Substitutions in a nanobody against a DUF4258 domain-containing protein

The target is a DUF4258 domain-containing protein from Candidatus Daviesbacteria.

Target sequence: MVIKYTKHVYDKLKLQEIIELKINLKTIAGILKNPNTVDESIEPHQSIGSLSRTLSLSVIWKREDGIIKVITFYPARKGRYESKILRRR

Starting nanobody, numbered sequentially along the chain: QVQLAETGGGLVQPGGARTLSCAASESSISINIMGWYRQAPGKPRELVAEIFDEGFARYGDSLKGRFTISRDNAANTVNLQMNNLAPEDTALYYCNADIFVGGRDYEYWGQGTQVTVSS

Modelled complex:
């Protein structure tokens, strides 16, 4: 799996709250490899994985020439973004 | 506590254009996703457009490329440019924002602004 990251992702990883949640490139890549939930019905795609007992991490990505490009990510309470996916249907 | 203030609604003729704007009451916070939903009478609320903090946008299926969303992260504002409006676009348009701060996520909605497309 070849993954590229936007400048925005690198900048966001430097934010104090993101560091305190221990979110790094390994966390993001791990979710892309083994997501709890994936929505590829709309681009960019969304993969959601567990961050902790109460939190999930959403990873927003697209395919570009066979490569996964990570656009952004955001933590949330578990269930938050899964509910949003259902509302789009 | 964040408040979202919508502007730009009103009456418009078919084929017309309109820009909706939404401003968050706090410009210093980081907002993950800002967007617009709409609800016509007797129908469920549906996604119109959303835009991530990186600037990439997603649109609802029924818009046929007529709408464009943009945001200004420094001001925490989001705009929806609507072109070639038709009667089926008549709805109450709601601003929406997703925020993660202090270890918690928050979702905020505006009160809605009415767009009415009439002959």

All structures and binding effects here are predictions from scored computer models, not measurements.

1. F52Y changed the nanobody's CDR2 residue Phe52, which rested against Pro44, Ile60, Thr72 and Tyr74 of the target. The variant ranked worse than the parent sequence, the best design so far. Tyr52 lost the Pro44 contact and kept the rest, suggesting that an added hydroxyl fitted poorly in this largely nonpolar site.

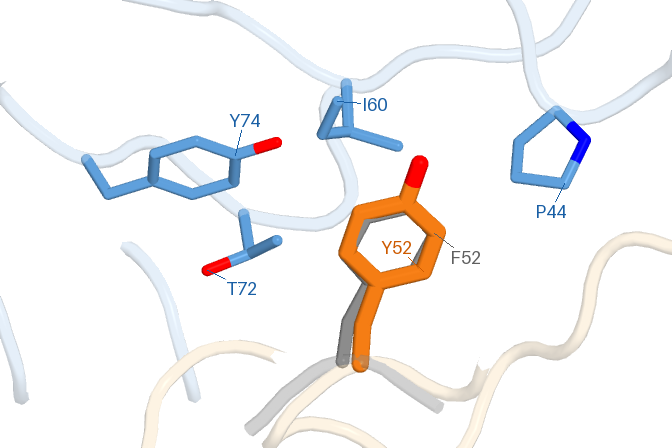
F52Y beside target Pro44, Ile60, Thr72 and Tyr74, with the old side chain gray, the new one orange and target residues blue. Throughout, dashed lines are the polar contacts of just the one model drawn; the text follows the consensus of the predictions, so the two can differ.

2. F52W put a larger ring system into the same site between target Pro44, Ile60, Thr72 and Tyr74. It was predicted to diminish binding greatly, and no reliable docking arrangement emerged. Together with the tyrosine result, this suggested little room for anything bigger than phenylalanine.

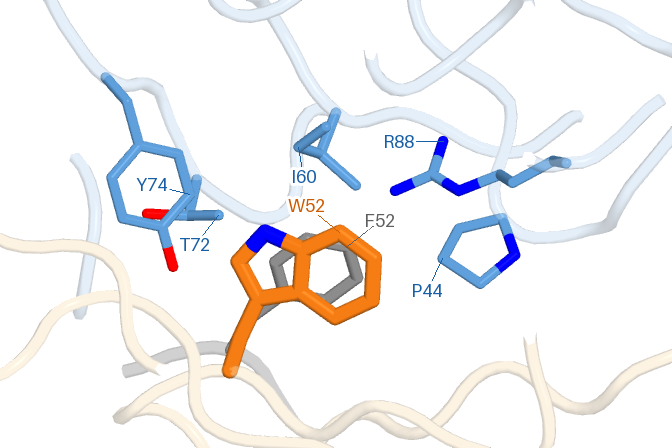
F52W with target Pro44, Ile60, Thr72 and Tyr74.

3. D53N+F100E altered CDR2 and CDR3 together. Asp53 had hydrogen-bonded to target His8 and Thr72 and formed a salt bridge with Lys12, while Phe100 lay against target Glu17, Leu21, Leu55, Pro75 and Ala76. The variant ranked far worse, and its placement was uncertain. Either neutralizing Asp53 or putting an acid into a hydrophobic patch beside Glu17 could have been responsible.

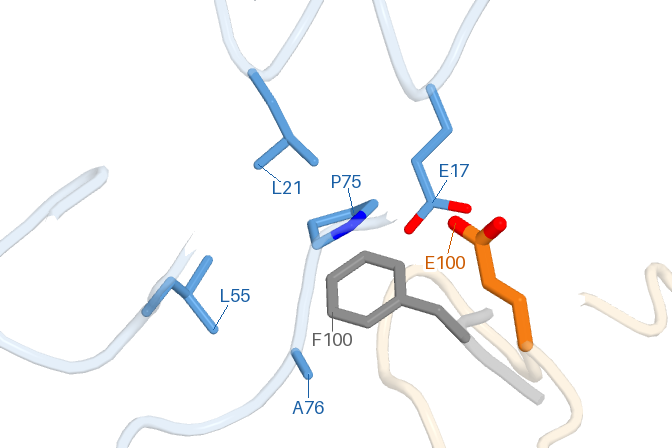
F100E, superimposed on the parent's pose, with target Glu17, Leu21, Leu55, Pro75 and Ala76.

4. In R58F+D98G, the CDR2 residue replaced was Arg58, which lay along the target's Ile42–Pro44 loop and hydrogen-bonded to the Pro44 backbone, close to the like-charged Arg88. Asp98 in CDR3 had formed salt bridges with target Arg80 and Lys84. The pair was predicted to be strongly deleterious and gave no dependable model. Neither new side chain could make the old polar bonds, though their separate effects were unknown.

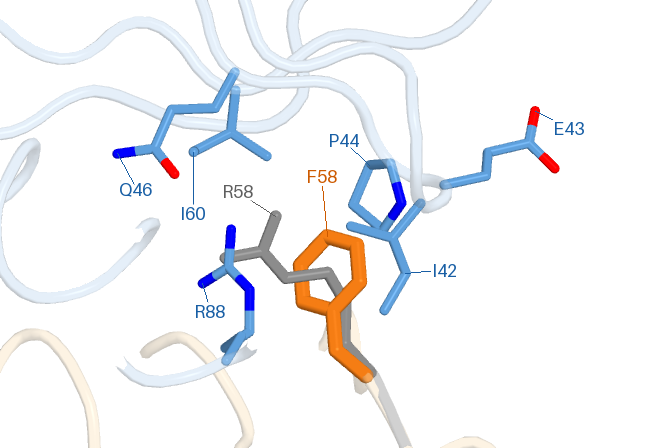
R58F, superimposed on the parent's pose, near target Ile42, Glu43, Pro44 and Arg88.

5. D53E lengthened the acid that engaged target His8, Thr72 and Lys12. It was predicted to be neutral and was not kept. Glu53 only grazed target Tyr74, and the nanobody's Asn32 lost its hydrogen bond to Lys12. The neighboring Glu54, however, gained a hydrogen bond to target Thr72, which may have compensated.

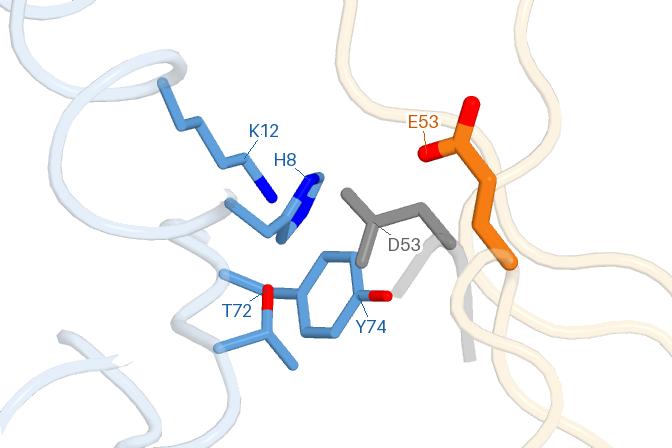
D53E with target His8, Lys12, Thr72 and Tyr74.

6. R58N+G102R shortened the side chain lying along target Ile42–Pro44 and replaced Gly102 in CDR3, whose backbone hydrogen-bonded to target Glu17. This variant was inferior by the score, with no well-defined binding mode. Asparagine may have been too short for the loop, or arginine may have disturbed a backbone shape that glycine allowed.

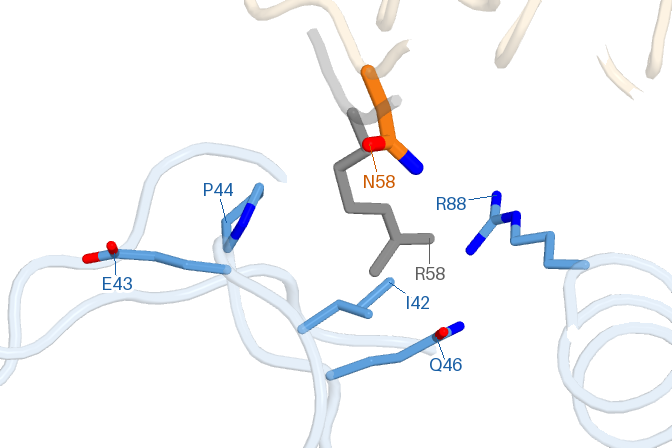
R58N near target Ile42, Glu43, Pro44 and Arg88.

7. E107D shortened a CDR3 acid that paired with target Arg80 and Arg87. The ranking was essentially unchanged, so the parent stayed. Asp107 still reached Arg80 but not Arg87, and the nanobody's Asp105 lost its own bridge to Arg80. These particular ion pairs apparently contributed little.

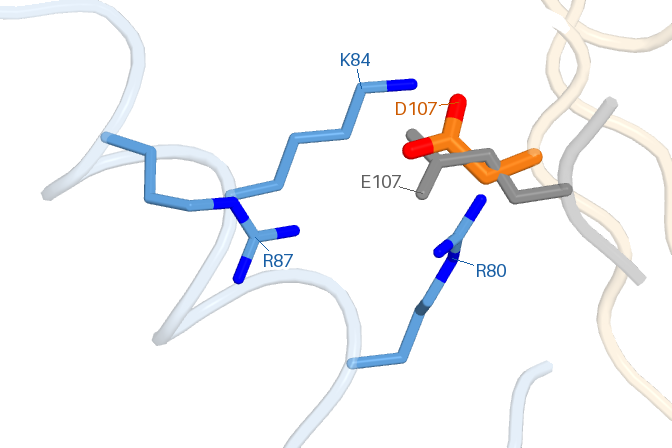
E107D with target Arg80, Lys84 and Arg87.

8. I33P placed a proline in CDR1, where Ile33 touched target Tyr74. Affinity was expected to stay about the same, and the substitution was not retained. Pro33 preserved the contact, although the adjacent Asn32 lost its hydrogen bond to target Lys12. Either nonpolar side chain seemed adequate against the tyrosine.

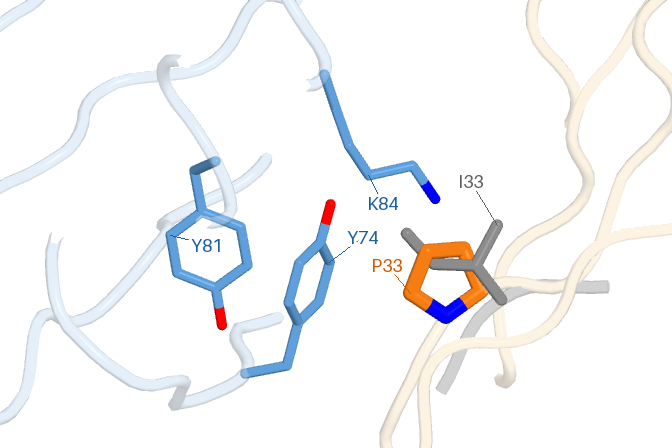
I33P with target Tyr74, Tyr81 and Lys84.

9. E54Y introduced an aromatic ring in CDR2, where Glu54 sat against target His8 and Ile71. It was expected to reduce affinity, and the complex could not be modelled with confidence. The ring may have been too bulky for this spot.

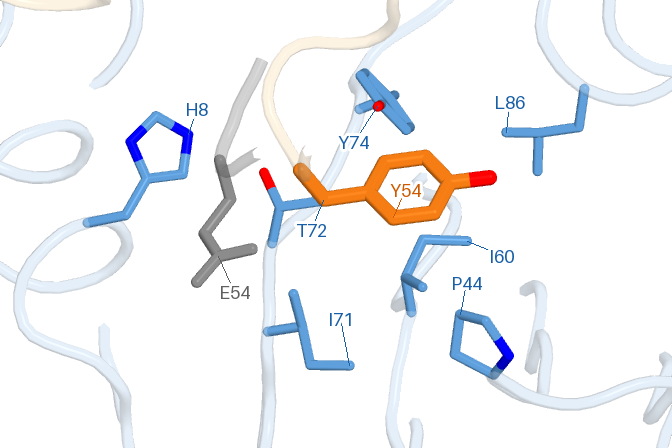
E54Y near target His8, Ile71 and Thr72.

10. E50D trimmed the CDR2 acid that formed salt bridges with target Lys84 and Arg88. The variant ranked level with the parent sequence and was set aside. Asp50 made no lasting target contact, and the nanobody's Arg58 lost its bond to the Pro44 backbone. The contacts did not explain why these losses were tolerated.

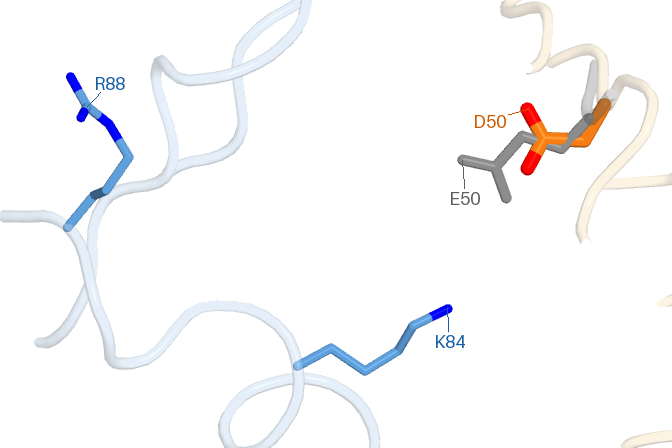
E50D with target Lys84 and Arg88.

11. F100L exchanged the CDR3 ring lying on target Glu17, Leu21, Leu55, Pro75 and Ala76 for an aliphatic side chain. It was predicted to diminish binding, and the nanobody's position became uncertain. Hydrophobicity alone seemed insufficient, perhaps because leucine covered less of the patch.

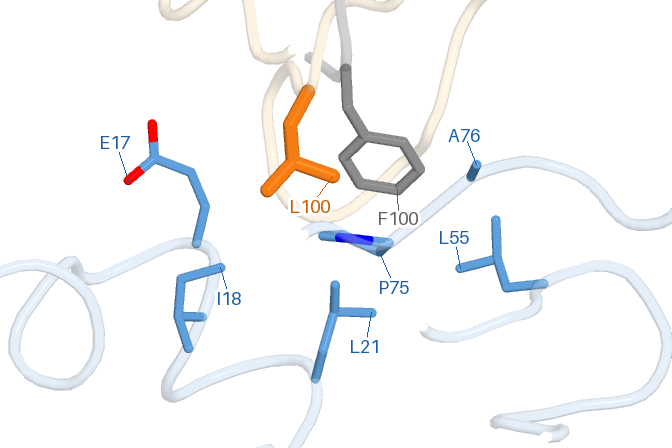
F100L with target Glu17, Leu21, Leu55, Pro75 and Ala76.

12. F100W enlarged the ring on that same patch. Its predicted effect was neutral, and Phe100 stayed. Trp100 kept the contacts with target Leu21, Leu55, Pro75 and Ala76 and hydrogen-bonded to Glu17. This site appeared to need a broad aromatic face and, unlike position 52, to have room for tryptophan.

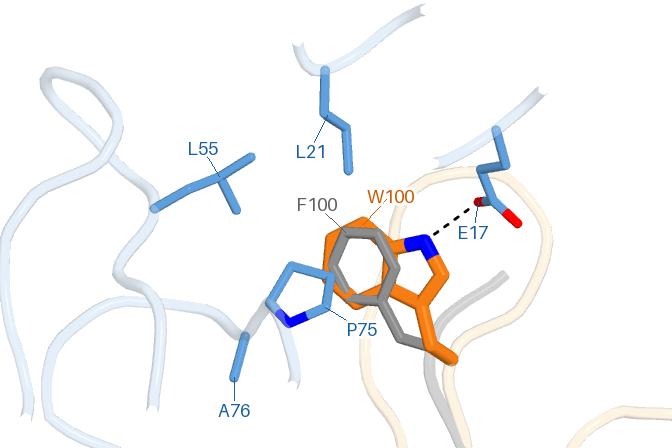
F100W with target Glu17, Leu21, Leu55, Pro75 and Ala76.

13. R58F+D98L again replaced the arginine on the target's Ile42–Pro44 loop, this time with leucine in place of the acid facing target Arg80 and Lys84. The variant was far inferior by the score and had no trustworthy pose. As in variant 4, the loss of polar bonds at either site was a plausible cause.

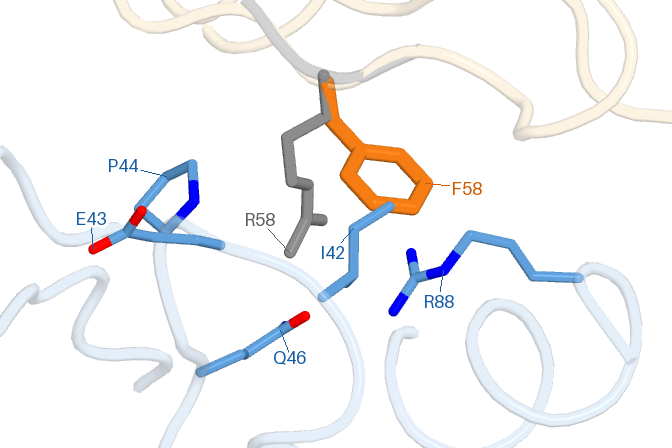
R58F, superimposed on the parent's pose, with target Ile42, Glu43, Pro44, Gln46 and Arg88.

14. D98I changed only the acid that bridged to target Arg80 and Lys84. It was predicted to be deleterious. Ile98 touched target Tyr81 but could form neither salt bridge, and the nanobody's Glu107 lost its link to Arg87. A nonpolar contact seemed a poor exchange for negative charge beside this basic helix.

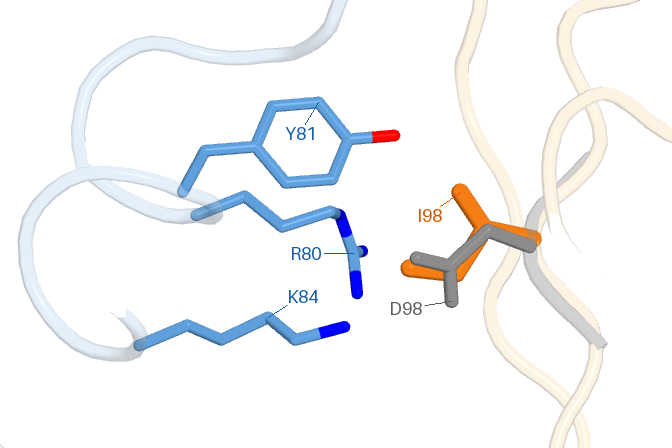
D98I with target Arg80, Tyr81 and Lys84.

15. E54S put a small, uncharged residue where Glu54 met target His8 and Ile71. It was predicted to boost binding greatly, and the variant became the parent sequence. Ser54 kept both contacts, and Asp98 gained a hydrogen bond to target Tyr81. Meanwhile the nanobody's Phe56 drew away from Pro44 and Lys62, and Asn96 lost its bond to Lys84. The contacts did not clearly explain so large a gain, but relief of crowding would also fit the tyrosine result at position 54.

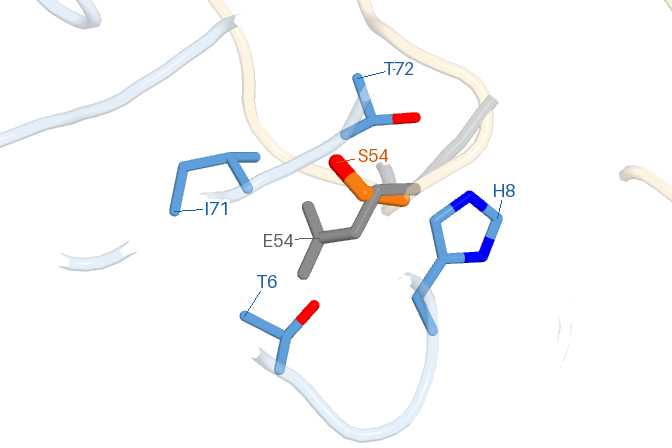
E54S with target Thr6, His8, Ile71 and Thr72.

16. S30R lengthened a CDR1 residue that had no consistent contact with the target. The variant ranked better and was carried forward along with Ser54. Arg30 reached target Leu15 and formed a salt bridge with Glu17, while Phe100 lost contact with Glu17 and Leu21, and Gly102 lost its bond to Glu17. The added reach and complementary charge probably outweighed those losses.

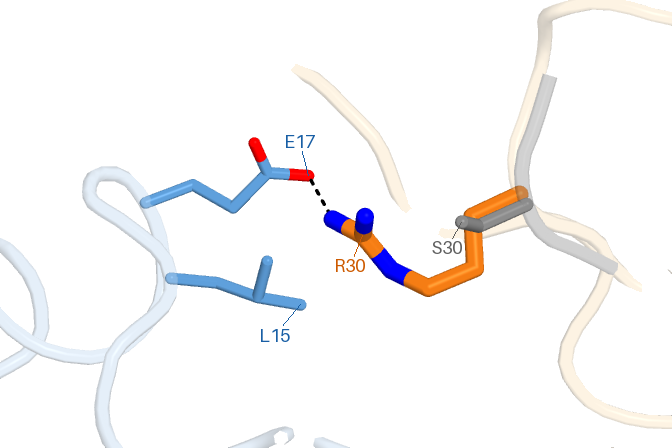
S30R with target Leu15 and Glu17.

17. S54I+E107W replaced the serine against target His8 and Ile71 and the acid paired with target Arg80. The combination was expected to reduce affinity sharply. Ile54 kept both neighbors, and Trp107 touched Arg80 without a salt bridge. Elsewhere, Phe52 lost target Pro44 and Thr72 and Arg30 lost Leu15, although Phe100 regained Leu21. Crowding at 54, the missing charge at 107, or both may have unsettled the fit.

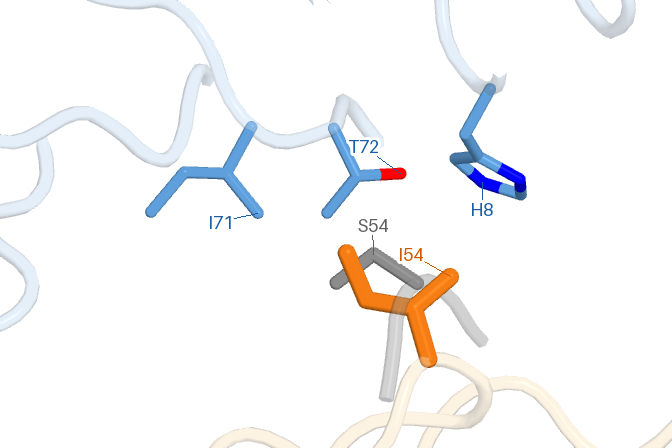
S54I with target His8, Ile71 and Thr72.

18. D53K reversed the charge of the residue bonded to target His8, Thr72 and Lys12. It ranked far worse, and no convincing complex was obtained. Since glutamate had been tolerated earlier despite losing those bonds, repulsion from Lys12 was a likelier explanation than lost bonds alone.

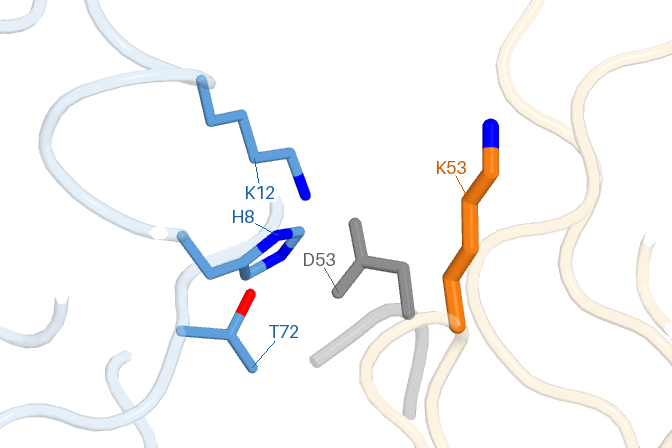
D53K with target His8, Lys12 and Thr72.

19. F56E+D98E changed Phe56 in CDR2, which now touched only target Ile71, and Asp98, which engaged target Arg80, Tyr81 and Lys84. The pair was predicted to be beneficial and was kept. Glu56 retained Ile71, reached Pro44 and formed a salt bridge with Lys62. Glu98 held Tyr81 and Lys84 but not Arg80. Phe100 also regained target Glu17 and Leu21, while Phe52 lost Pro44. Better charge matching may have helped, but neither substitution was tested alone.

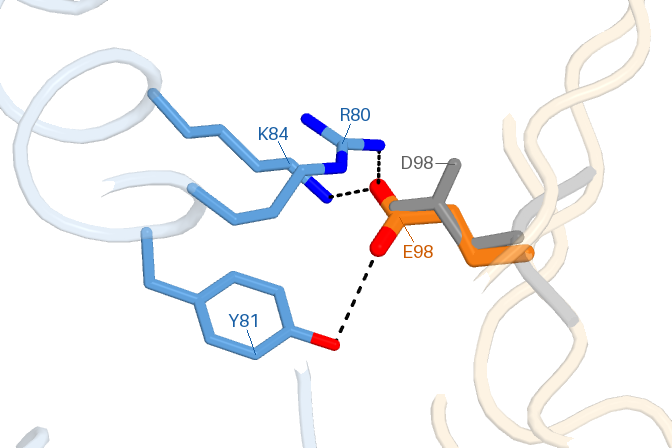
D98E with target Arg80, Tyr81 and Lys84.

The best design overall carried S30R+E54S+F56E+D98E and ranked far better than the starting nanobody, with a confidently predicted interface.

Final sequence: QVQLAETGGGLVQPGGARTLSCAASESSIRINIMGWYRQAPGKPRELVAEIFDSGEARYGDSLKGRFTISRDNAANTVNLQMNNLAPEDTALYYCNAEIFVGGRDYEYWGQGTQVTVSS

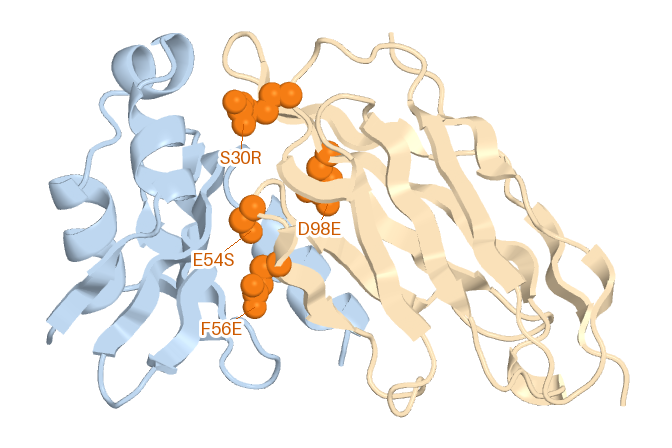
The final complex, with the target pale blue, the nanobody pale orange and side chains that differ from the start as orange spheres.

The predictions favor a binder with two aromatic anchors. Nanobody position 52 suits phenylalanine, and nothing larger, against target Ile60, Thr72 and Tyr74. Position 100 accepts phenylalanine or tryptophan over target Leu21, Leu55, Pro75 and Ala76, but fares worse with leucine.

Around these anchors, the models favor acids facing the target's basic residues: position 53 near Lys12, position 98 near Lys84 and, with less direct support, position 56 near Lys62. Acids at 50, 105 and 107 also meet the basic stretch from Arg77 to Arg88, though shortening those at 50 and 107 made little difference. Position 54 does best with a small serine beside target His8 and Ile71. Position 30 benefits from an arginine reaching toward target Leu15 and Glu17, even though its salt bridge was absent from the final model.

The predictions argue against extra bulk at 52 or 54, a positive charge at 53 and a nonpolar residue at 98. Arg58 is also worth keeping along the target's Ile42–Pro44 loop, since every variant lacking it ranked worse, although each carried a second substitution.